# Substitutions in a helical minibinder against eukaryotic translation elongation factor 1 epsilon-1

Target, eukaryotic translation elongation factor 1 epsilon-1: MAAAAPGAAELELLERLLGLPAGNKYGVQGERKVPVLQTNNGPGLTGLMTIAAHLVRQAKKEQLLGNTAEEKAVVQQWLEYRVTRVNGGSSKEDTRIILKDLNMHLEDKVYLAGNIFTLADILMYYGLHHIMVDLTVQEKEKYLNVSRWFNHIQHYPGVRQHLSNVVFIKNRLYTNAH

Starting minibinder, 63 residues: SKEELLREADARYEILSQALYDWRDEVRRSPNGSPEELEKVERLMDLAYKRYKEYRRKIERMQ

The predicted pose of the binder on its target:
Amino acid sequence: MAAAAPGAAELELLERLLGLPAGNKYGVQGERKVPVLQTNNGPGLTGLMTIAAHLVRQAKKEQLLGNTAEEKAVVQQWLEYRVTRVNGGSSKEDTRIILKDLNMHLEDKVYLAGNIFTLADILMYYGLHHIMVDLTVQEKEKYLNVSRWFNHIQHYPGVRQHLSNVVFIKNRLYTNAH
Amino acid sequence: SKEELLREADARYEILSQALYDWRDEVRRSPNGSPEELEKVERLMDLAYKRYKEYRRKIERMQ
């Protein structure tokens, strides 16, 4: 069972979640392994965010990009974060900053865009899976809002698939910080 | 390549920037729009621009 997959494998997970037929041809480009999707009738699509948004539209599930102007902006902001900060960071300090940012944002939210499940939740979940697998119990408690959110997303129908389940201590997820 | 990464970064920023402008316009038109919400959107616009420029510089420094 693979840990958090590089961009191409992540896009295959997204296709299955969206109910799209298999068959897209994904490649990678450059040192950073940026995914590319080849199209039949034009230039290919480059980049995780661009391809993911294309797949969402192909599946006719545009609500995953947000409904209100605020939701759309917040979704795009977190997709940018996924591409530039999560993919670009590799150090323990980068990980700490990502978890801190996310934990602060999620303090009063069920999903990244607030009250609706969106592509932002999906791609952040897939991008963070390898980090969350390796967290200690103490770290999961420190980033309680991330842990609550991640646990919720991993149990969302169709999302986790073959990825390993990350274990959380239930009593700690519902404790208010006092 | 560097050029393709820059082109992708620019395209992503245009989409994000447009979404933020749409949100700001909605707040400005809304009878329920508040000065606090407008300030929030404008702060996010500034932050998005700063992060975009920073990321662009990282790409430009790549070997």

The site centres on a helical stretch of the target from A69 to R85, where the small side chains of A69 and A73 lead into the larger, more polar Q76, Q77, E80, Y81 and R85. Beside it lie target residues T46 to T50 and a strand-and-loop segment from Q29 to V34. The starting binder makes most of its contacts through helix 1, with support from helix 2.

All structures and binding outcomes here come from computation, not from measurement. Each trial modifies the best design so far, and its substitutions are carried forward only where stated.

## Trial 1: L5A/E8S/L16M

All three substitutions lie in binder helix 1, where L5 grazes target R32 and V34, E8 rests against G47, and L16 sits on Q76 and Q77. Predicted binding is far weaker, and the variant cannot be placed reliably. Shortening two side chains may remove useful surface, and flexible methionine may fit less snugly than leucine, but these effects cannot be separated.

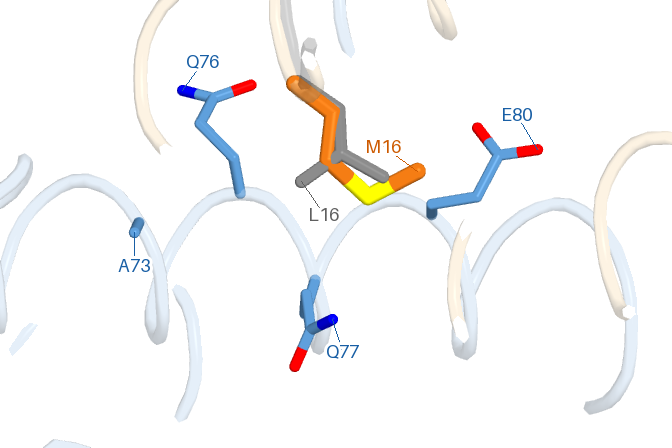
L16M, with the old side chain in gray, the new one in orange, and target A73, Q76, Q77 and E80 in blue. The close-ups each come from a single predicted structure, whose polar contacts are dashed; the discussion ignores those that don't recur across predictions.

## Trial 2: I15L

I15, in binder helix 1, lies against target Q76. With leucine in its place, the design ranks worse. L15 only skims Q76, although binder L5 gains contact with target R32. Because the two side chains are isomers, the difference probably reflects shape rather than size.

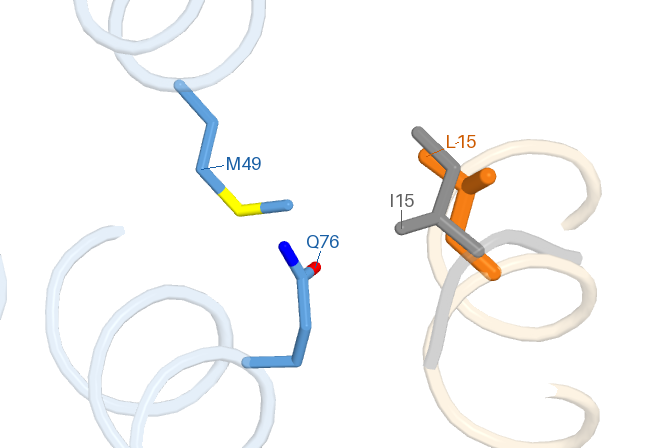
I15L beside target M49 and Q76.

## Trial 3: I15M

The same isoleucine next to target Q76 becomes unbranched methionine. Predicted binding is greatly reduced, with no dependable bound arrangement. Together with I15L, this suggests that the compact, β-branched shape of isoleucine matters here and that hydrophobicity alone is insufficient.

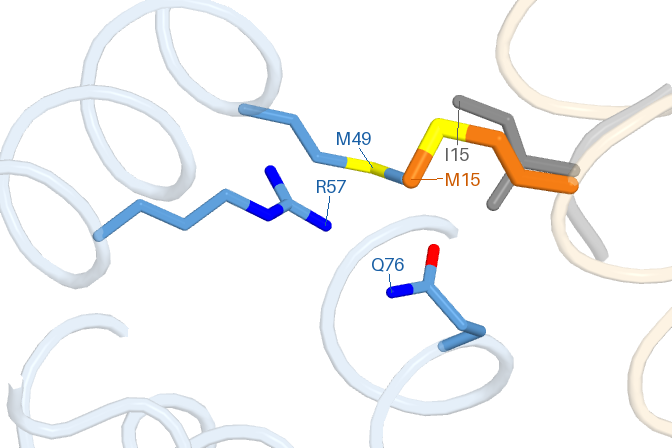
I15M with target M49, R57 and Q76.

## Trial 4: W23Y

W23, in binder helix 1, covers target A69, E70 and A73. Tyrosine is predicted to be tolerated, ranking about the same, and is not adopted. Y23 keeps these contacts and adds a hydrogen bond to E70. A single aromatic ring seems sufficient for this patch, while the extra bond brings no evident benefit.

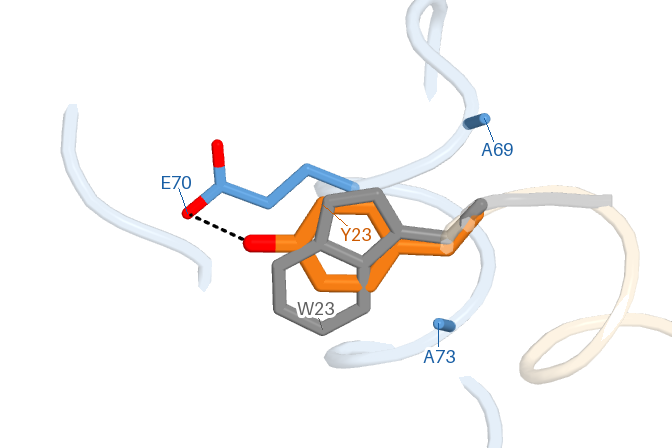
W23Y with target A69, E70 and A73.

## Trial 5: D22Q

Binder D22, in helix 1, has only marginal contact with target A69. The glutamine variant ranks far worse, and its position on the target is uncertain. The substitution removes a negative charge and lengthens the side chain, but the contacts do not explain so large an effect.

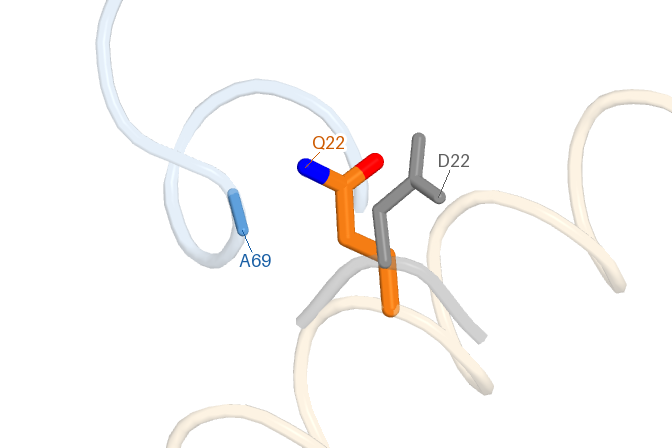
D22Q near target A69.

## Trial 6: S1T/D22H/W23L

At the binder's N terminus, S1 brushes target Q29; in helix 1, D22 just reaches target A69 and W23 covers A69, E70 and A73. The combination is predicted to be severely damaging and yields no reliable complex. Loss of the aromatic ring or of the aspartate could contribute, though neither is isolated here.

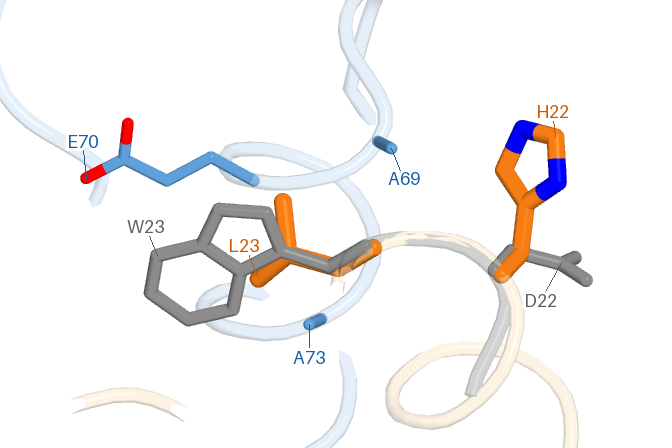
W23L and D22H with target A69, E70 and A73, the variant superimposed on the earlier design's pose.

## Trial 7: W23N

Small, polar asparagine replaces the binder tryptophan lying over target A69, E70 and A73. Predicted binding is much weaker, and no convincing placement emerges. Given the tolerance for tyrosine, the likely requirement is a broad, largely nonpolar face that can cover the target's two alanines.

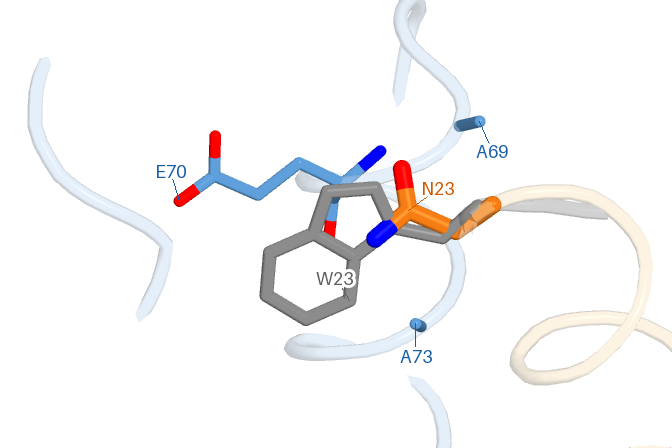
W23N with target A69, E70 and A73, the variant laid onto the earlier design's pose.

## Trial 8: E4D/L20R/E26D

Along binder helix 1, E4 forms a hydrogen bond with target Q29, L20 contacts A73, and E26 contacts A69. This variant ranks far worse and has no well-defined binding mode. Arginine may bring charge into a nonpolar contact, while aspartate has less reach and lower helix propensity than glutamate. Any of the three could be responsible.

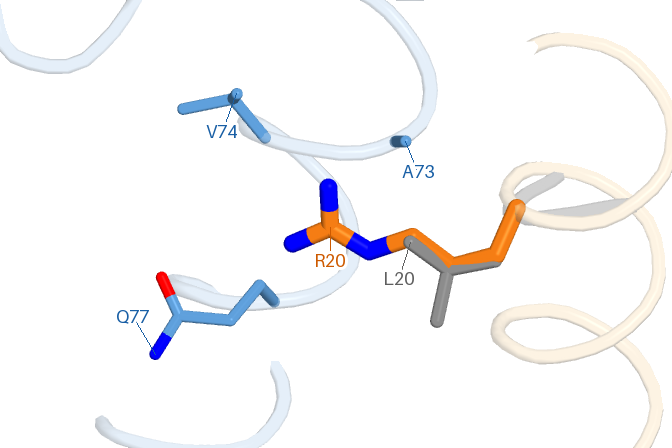
L20R with target A73, V74 and Q77, the variant overlaid on the earlier design's pose.

## Trial 9: L16S/W23Y

In binder helix 1, L16 rests on target Q76 and Q77, and W23 on A69, E70 and A73. Replacing both reduces predicted binding. Y23 still covers its patch, but S16 scarcely reaches the glutamines, and binder I15 loses its contact with Q76. Since W23Y alone is neutral, serine is the probable cause, apparently too small to fill the space left by leucine.

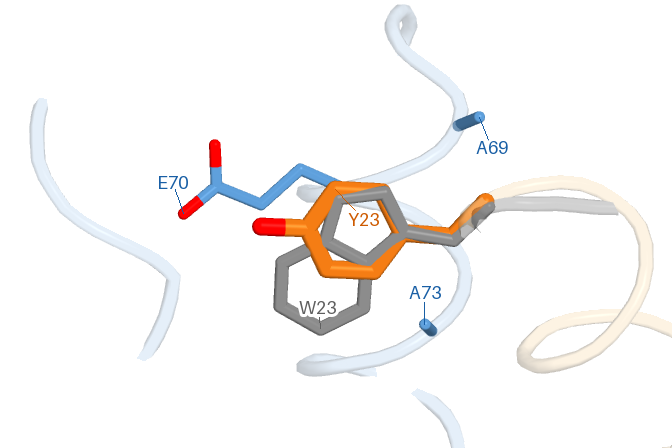
W23Y in the double variant, with target A69, E70 and A73.

## Trial 10: R12M/E37Q/Y55F

Binder R12, in helix 1, lies against target M49 and forms a salt bridge with E80. In helix 2, E37 is near the like-charged target E70, and Y55 contacts T84. Predicted binding is weaker after the three substitutions.

M12 touches target M49, E80 and V83 but cannot form the salt bridge; Q37 has no persistent contact, and F55 stays on T84. Elsewhere, binder L5 gains target R32, and binder R51 gains Y81 and a salt bridge to D101. Losing the ion pair with E80 may outweigh these additions, although R12M is not tested alone.

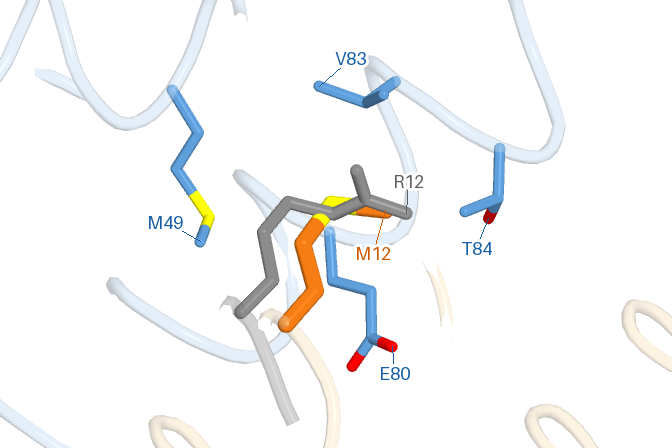
R12M with target M49, E80, V83 and T84.

## Trial 11: W23F/L44M

Binder W23 covers target A69, E70 and A73, whereas L44, in helix 2, makes no consistent target contact. The pair of substitutions is predicted to be advantageous, and this variant replaces the starting sequence as the best design so far.

F23 retains the tryptophan's contacts, M44 lightly touches target V74 and Q77, and binder E8 gains contact with target T46. Phenylalanine plausibly covers the alanines with less bulk while methionine extends the reach of helix 2, but the credit cannot be divided.

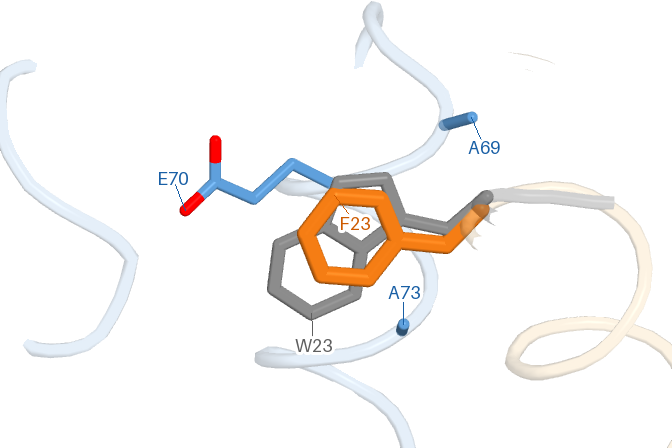
W23F with target A69, E70 and A73.

## Trial 12: L16Y

In the best design so far, binder L16 nestles among target Q76, Q77 and E80. Tyrosine makes predicted binding far weaker and leaves the complex poorly defined. Its rigid ring is probably too large for this space. Alongside the serine and methionine variants, this points to a preference for leucine's size and shape.

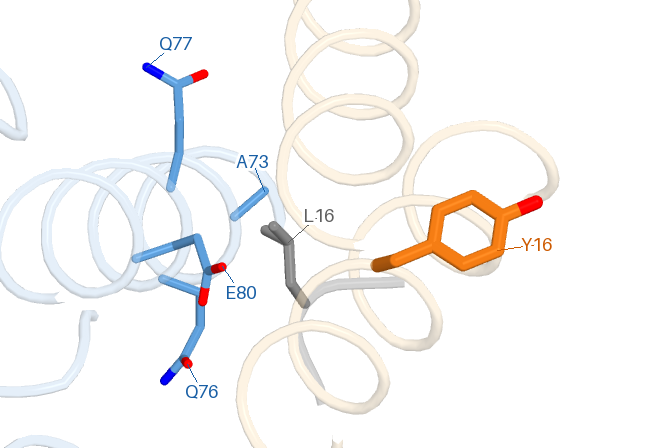
L16Y with target A73, Q76, Q77 and E80, the variant superimposed on the earlier design's pose.

## Trial 13: L20M/R51D

Binder L20 contacts target A73, while R51, in helix 2, leans on target Y81 close to the like-charged R85. The variant ranks far worse, with no trustworthy placement. Although aspartate would remove the repulsion from R85, it may be too short to cover Y81 and may repel target D101. L20M could also contribute.

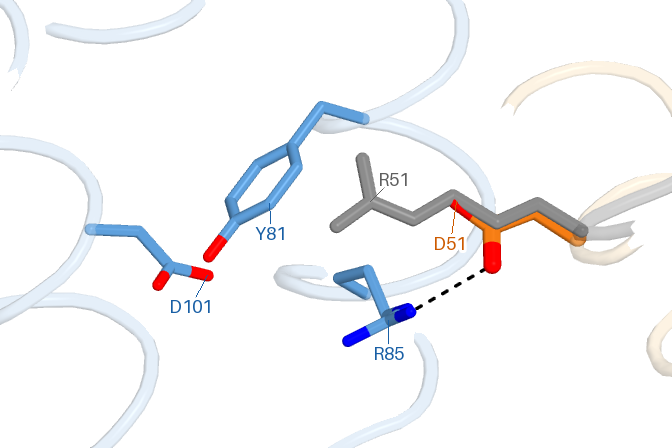
R51D with target Y81, R85 and D101.

## Trial 14: E26R

This substitution reverses the charge of binder E26, which rests against target A69. Predicted binding is essentially unchanged, and arginine is not retained. R26 makes only glancing contact with A69, and binder L5 loses contact with target V34. The sign of the charge appears to matter little here, despite the nearby target E70.

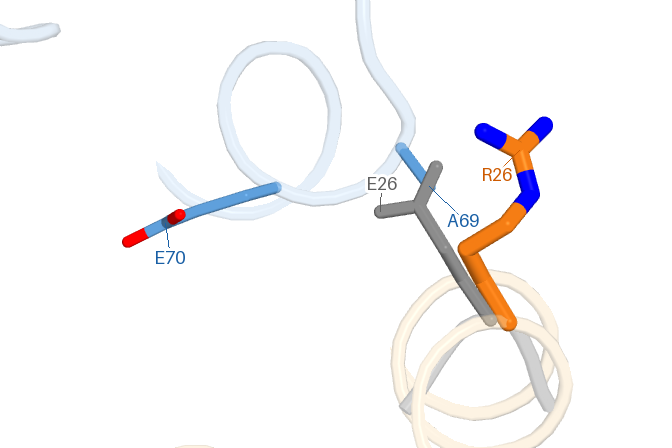
E26R near target A69 and E70.

## Trial 15: E26S

The same glutamate beside target A69 becomes serine. Predicted binding is improved, and E26S is carried forward with W23F/L44M.

S26 hardly reaches A69. Binder A19 gains target Q76, binder L5 shifts from target V34 to R32, and binder E8 loses T46 and G47. A small, neutral residue may let helix 1 settle differently, although these mixed changes offer no clear explanation.

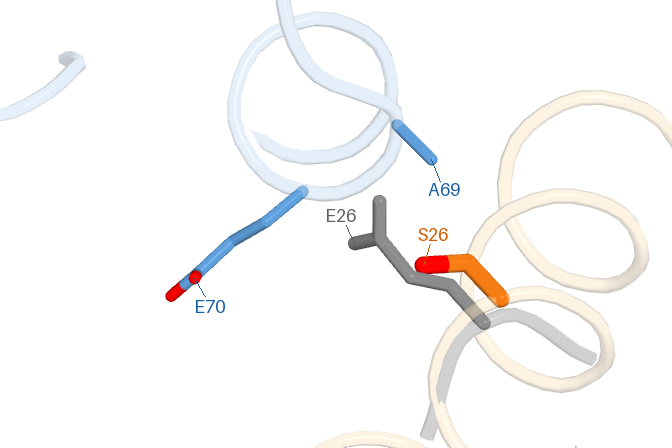
E26S near target A69 and E70.

## Trial 16: A19D/L20M/E54T

In binder helix 1, A19 sits against target A73 and Q76, and L20 against A73; E54, in helix 2, grazes target R85. Predicted binding is greatly reduced.

The modelled binder moves to another surface, where D19 contacts and hydrogen-bonds to target H152 and H155, M20 meets V110, and T54 has no stable partner. The cost of burying a carboxylate against A73 could explain the move, but the accompanying substitutions prevent a firm assignment.

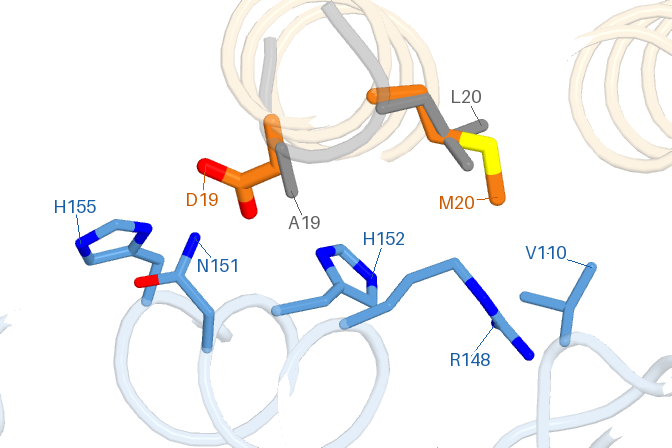
A19D and L20M with target V110, R148, N151, H152 and H155, the old binder laid onto the new pose.

## Trial 17: A19V/R51M/M62E

Binder A19 contacts target A73 and Q76. Binder R51 rests on target Y81 and pairs with D101 but lies near the positive R85, and M62, in the binder's C-terminal loop, brushes target R32. Predicted binding is stronger, and all three substitutions are kept.

V19 adds target K72 to its contacts. M51 gives up the salt bridge and lies across target Q77, E80, Y81, T84 and R85, while E62 meets E31 and R32. Binder L5 trades target R32 for Q29 and V34, binder E8 regains T46, and binder R12 loses V83. Fuller nonpolar packing and relief of repulsion near R85 are plausible reasons, though no substitution is isolated.

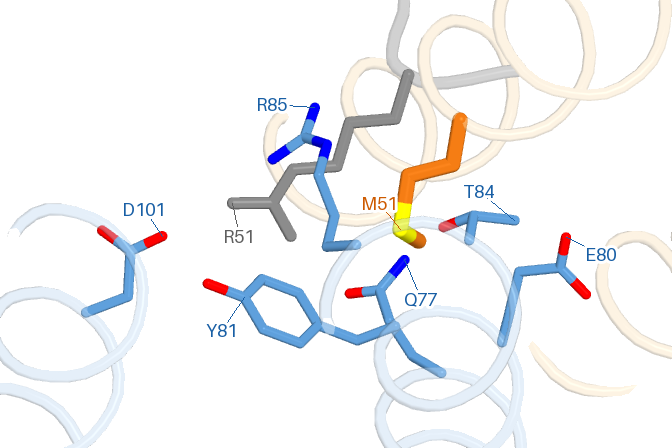
R51M with target Q77, E80, Y81, T84, R85 and D101.

## Trial 18: R12H/E62Y

Binder R12 contacts target M49 and forms the salt bridge with E80, while E62 lies against target E31 and R32. Changing both is predicted to be highly damaging.

H12 keeps M49 but loses the salt bridge. Y62 retains its neighbours and adds a hydrogen bond to E31, while binder L5 loses target Q29 and V34, and binder E8 loses T46. Histidine is shorter than arginine and mostly neutral, so the missing ion pair is again a likely factor, although E62Y may share responsibility.

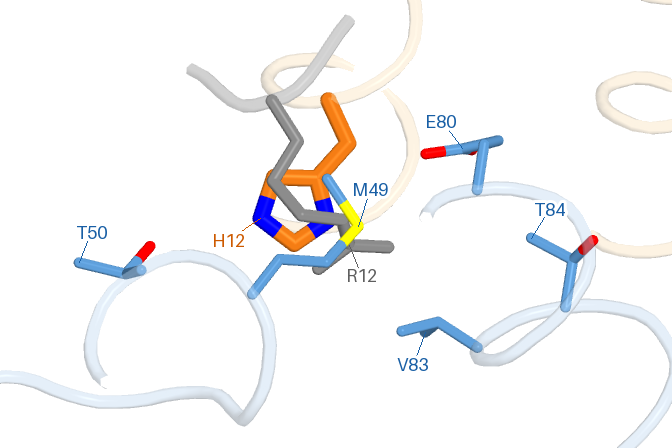
R12H with target M49, T50, E80, V83 and T84.

## The design carrying A19V/W23F/E26S/L44M/R51M/M62E

The overall best design comes from trial 17 and ranks far better than the start, with a confidently modelled interface.

Final sequence: SKEELLREADARYEILSQVLYDFRDSVRRSPNGSPEELEKVERMMDLAYKMYKEYRRKIEREQ

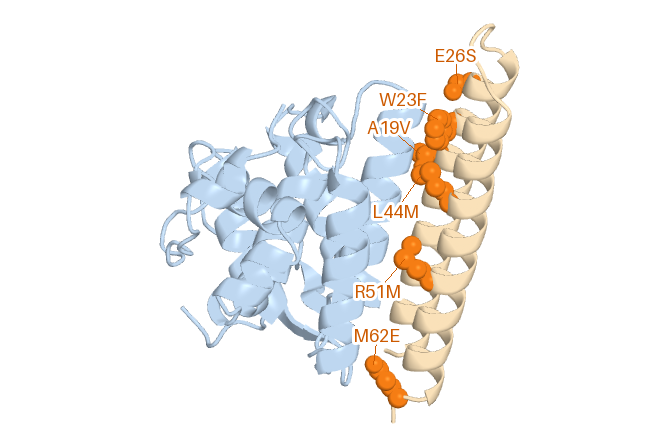
The whole final complex, with the target in pale blue, the binder in pale orange, and side chains that differ from the start as orange spheres.

## What this target wants from a binder

The predictions favor a closely fitted nonpolar stripe on binder helix 1: leucine at 16 against target Q76, Q77 and E80, a small hydrophobic residue such as valine at 19 over A73, and an aromatic ring at 23 across A69, E70 and A73. They also favor keeping arginine at 12, paired with target E80, and placing a small serine at 26. Hydrogen bonds from binder E4 to target Q29 and from binder E8 to target T50 extend this interface.

On helix 2, the preferred design has methionine at 44, against target A73, V74 and Q77, and at 51, over the surface around Y81; both arrive with other substitutions. Modelled salt bridges flank them, from binder K40 to target E70 and from binder E54 to target R85, and binder Y55 contacts target R32, V83 and T84.

Single substitutions argue against a bulky ring at 16, a small polar residue at 23, and replacing I15 or D22, even though neither of those two is a prominent contact in the final model. Less directly, the combined substitutions argue against serine at 16, charge at 19 or 20, methionine at 20, aspartate at 51, and loss of the salt bridge at 12.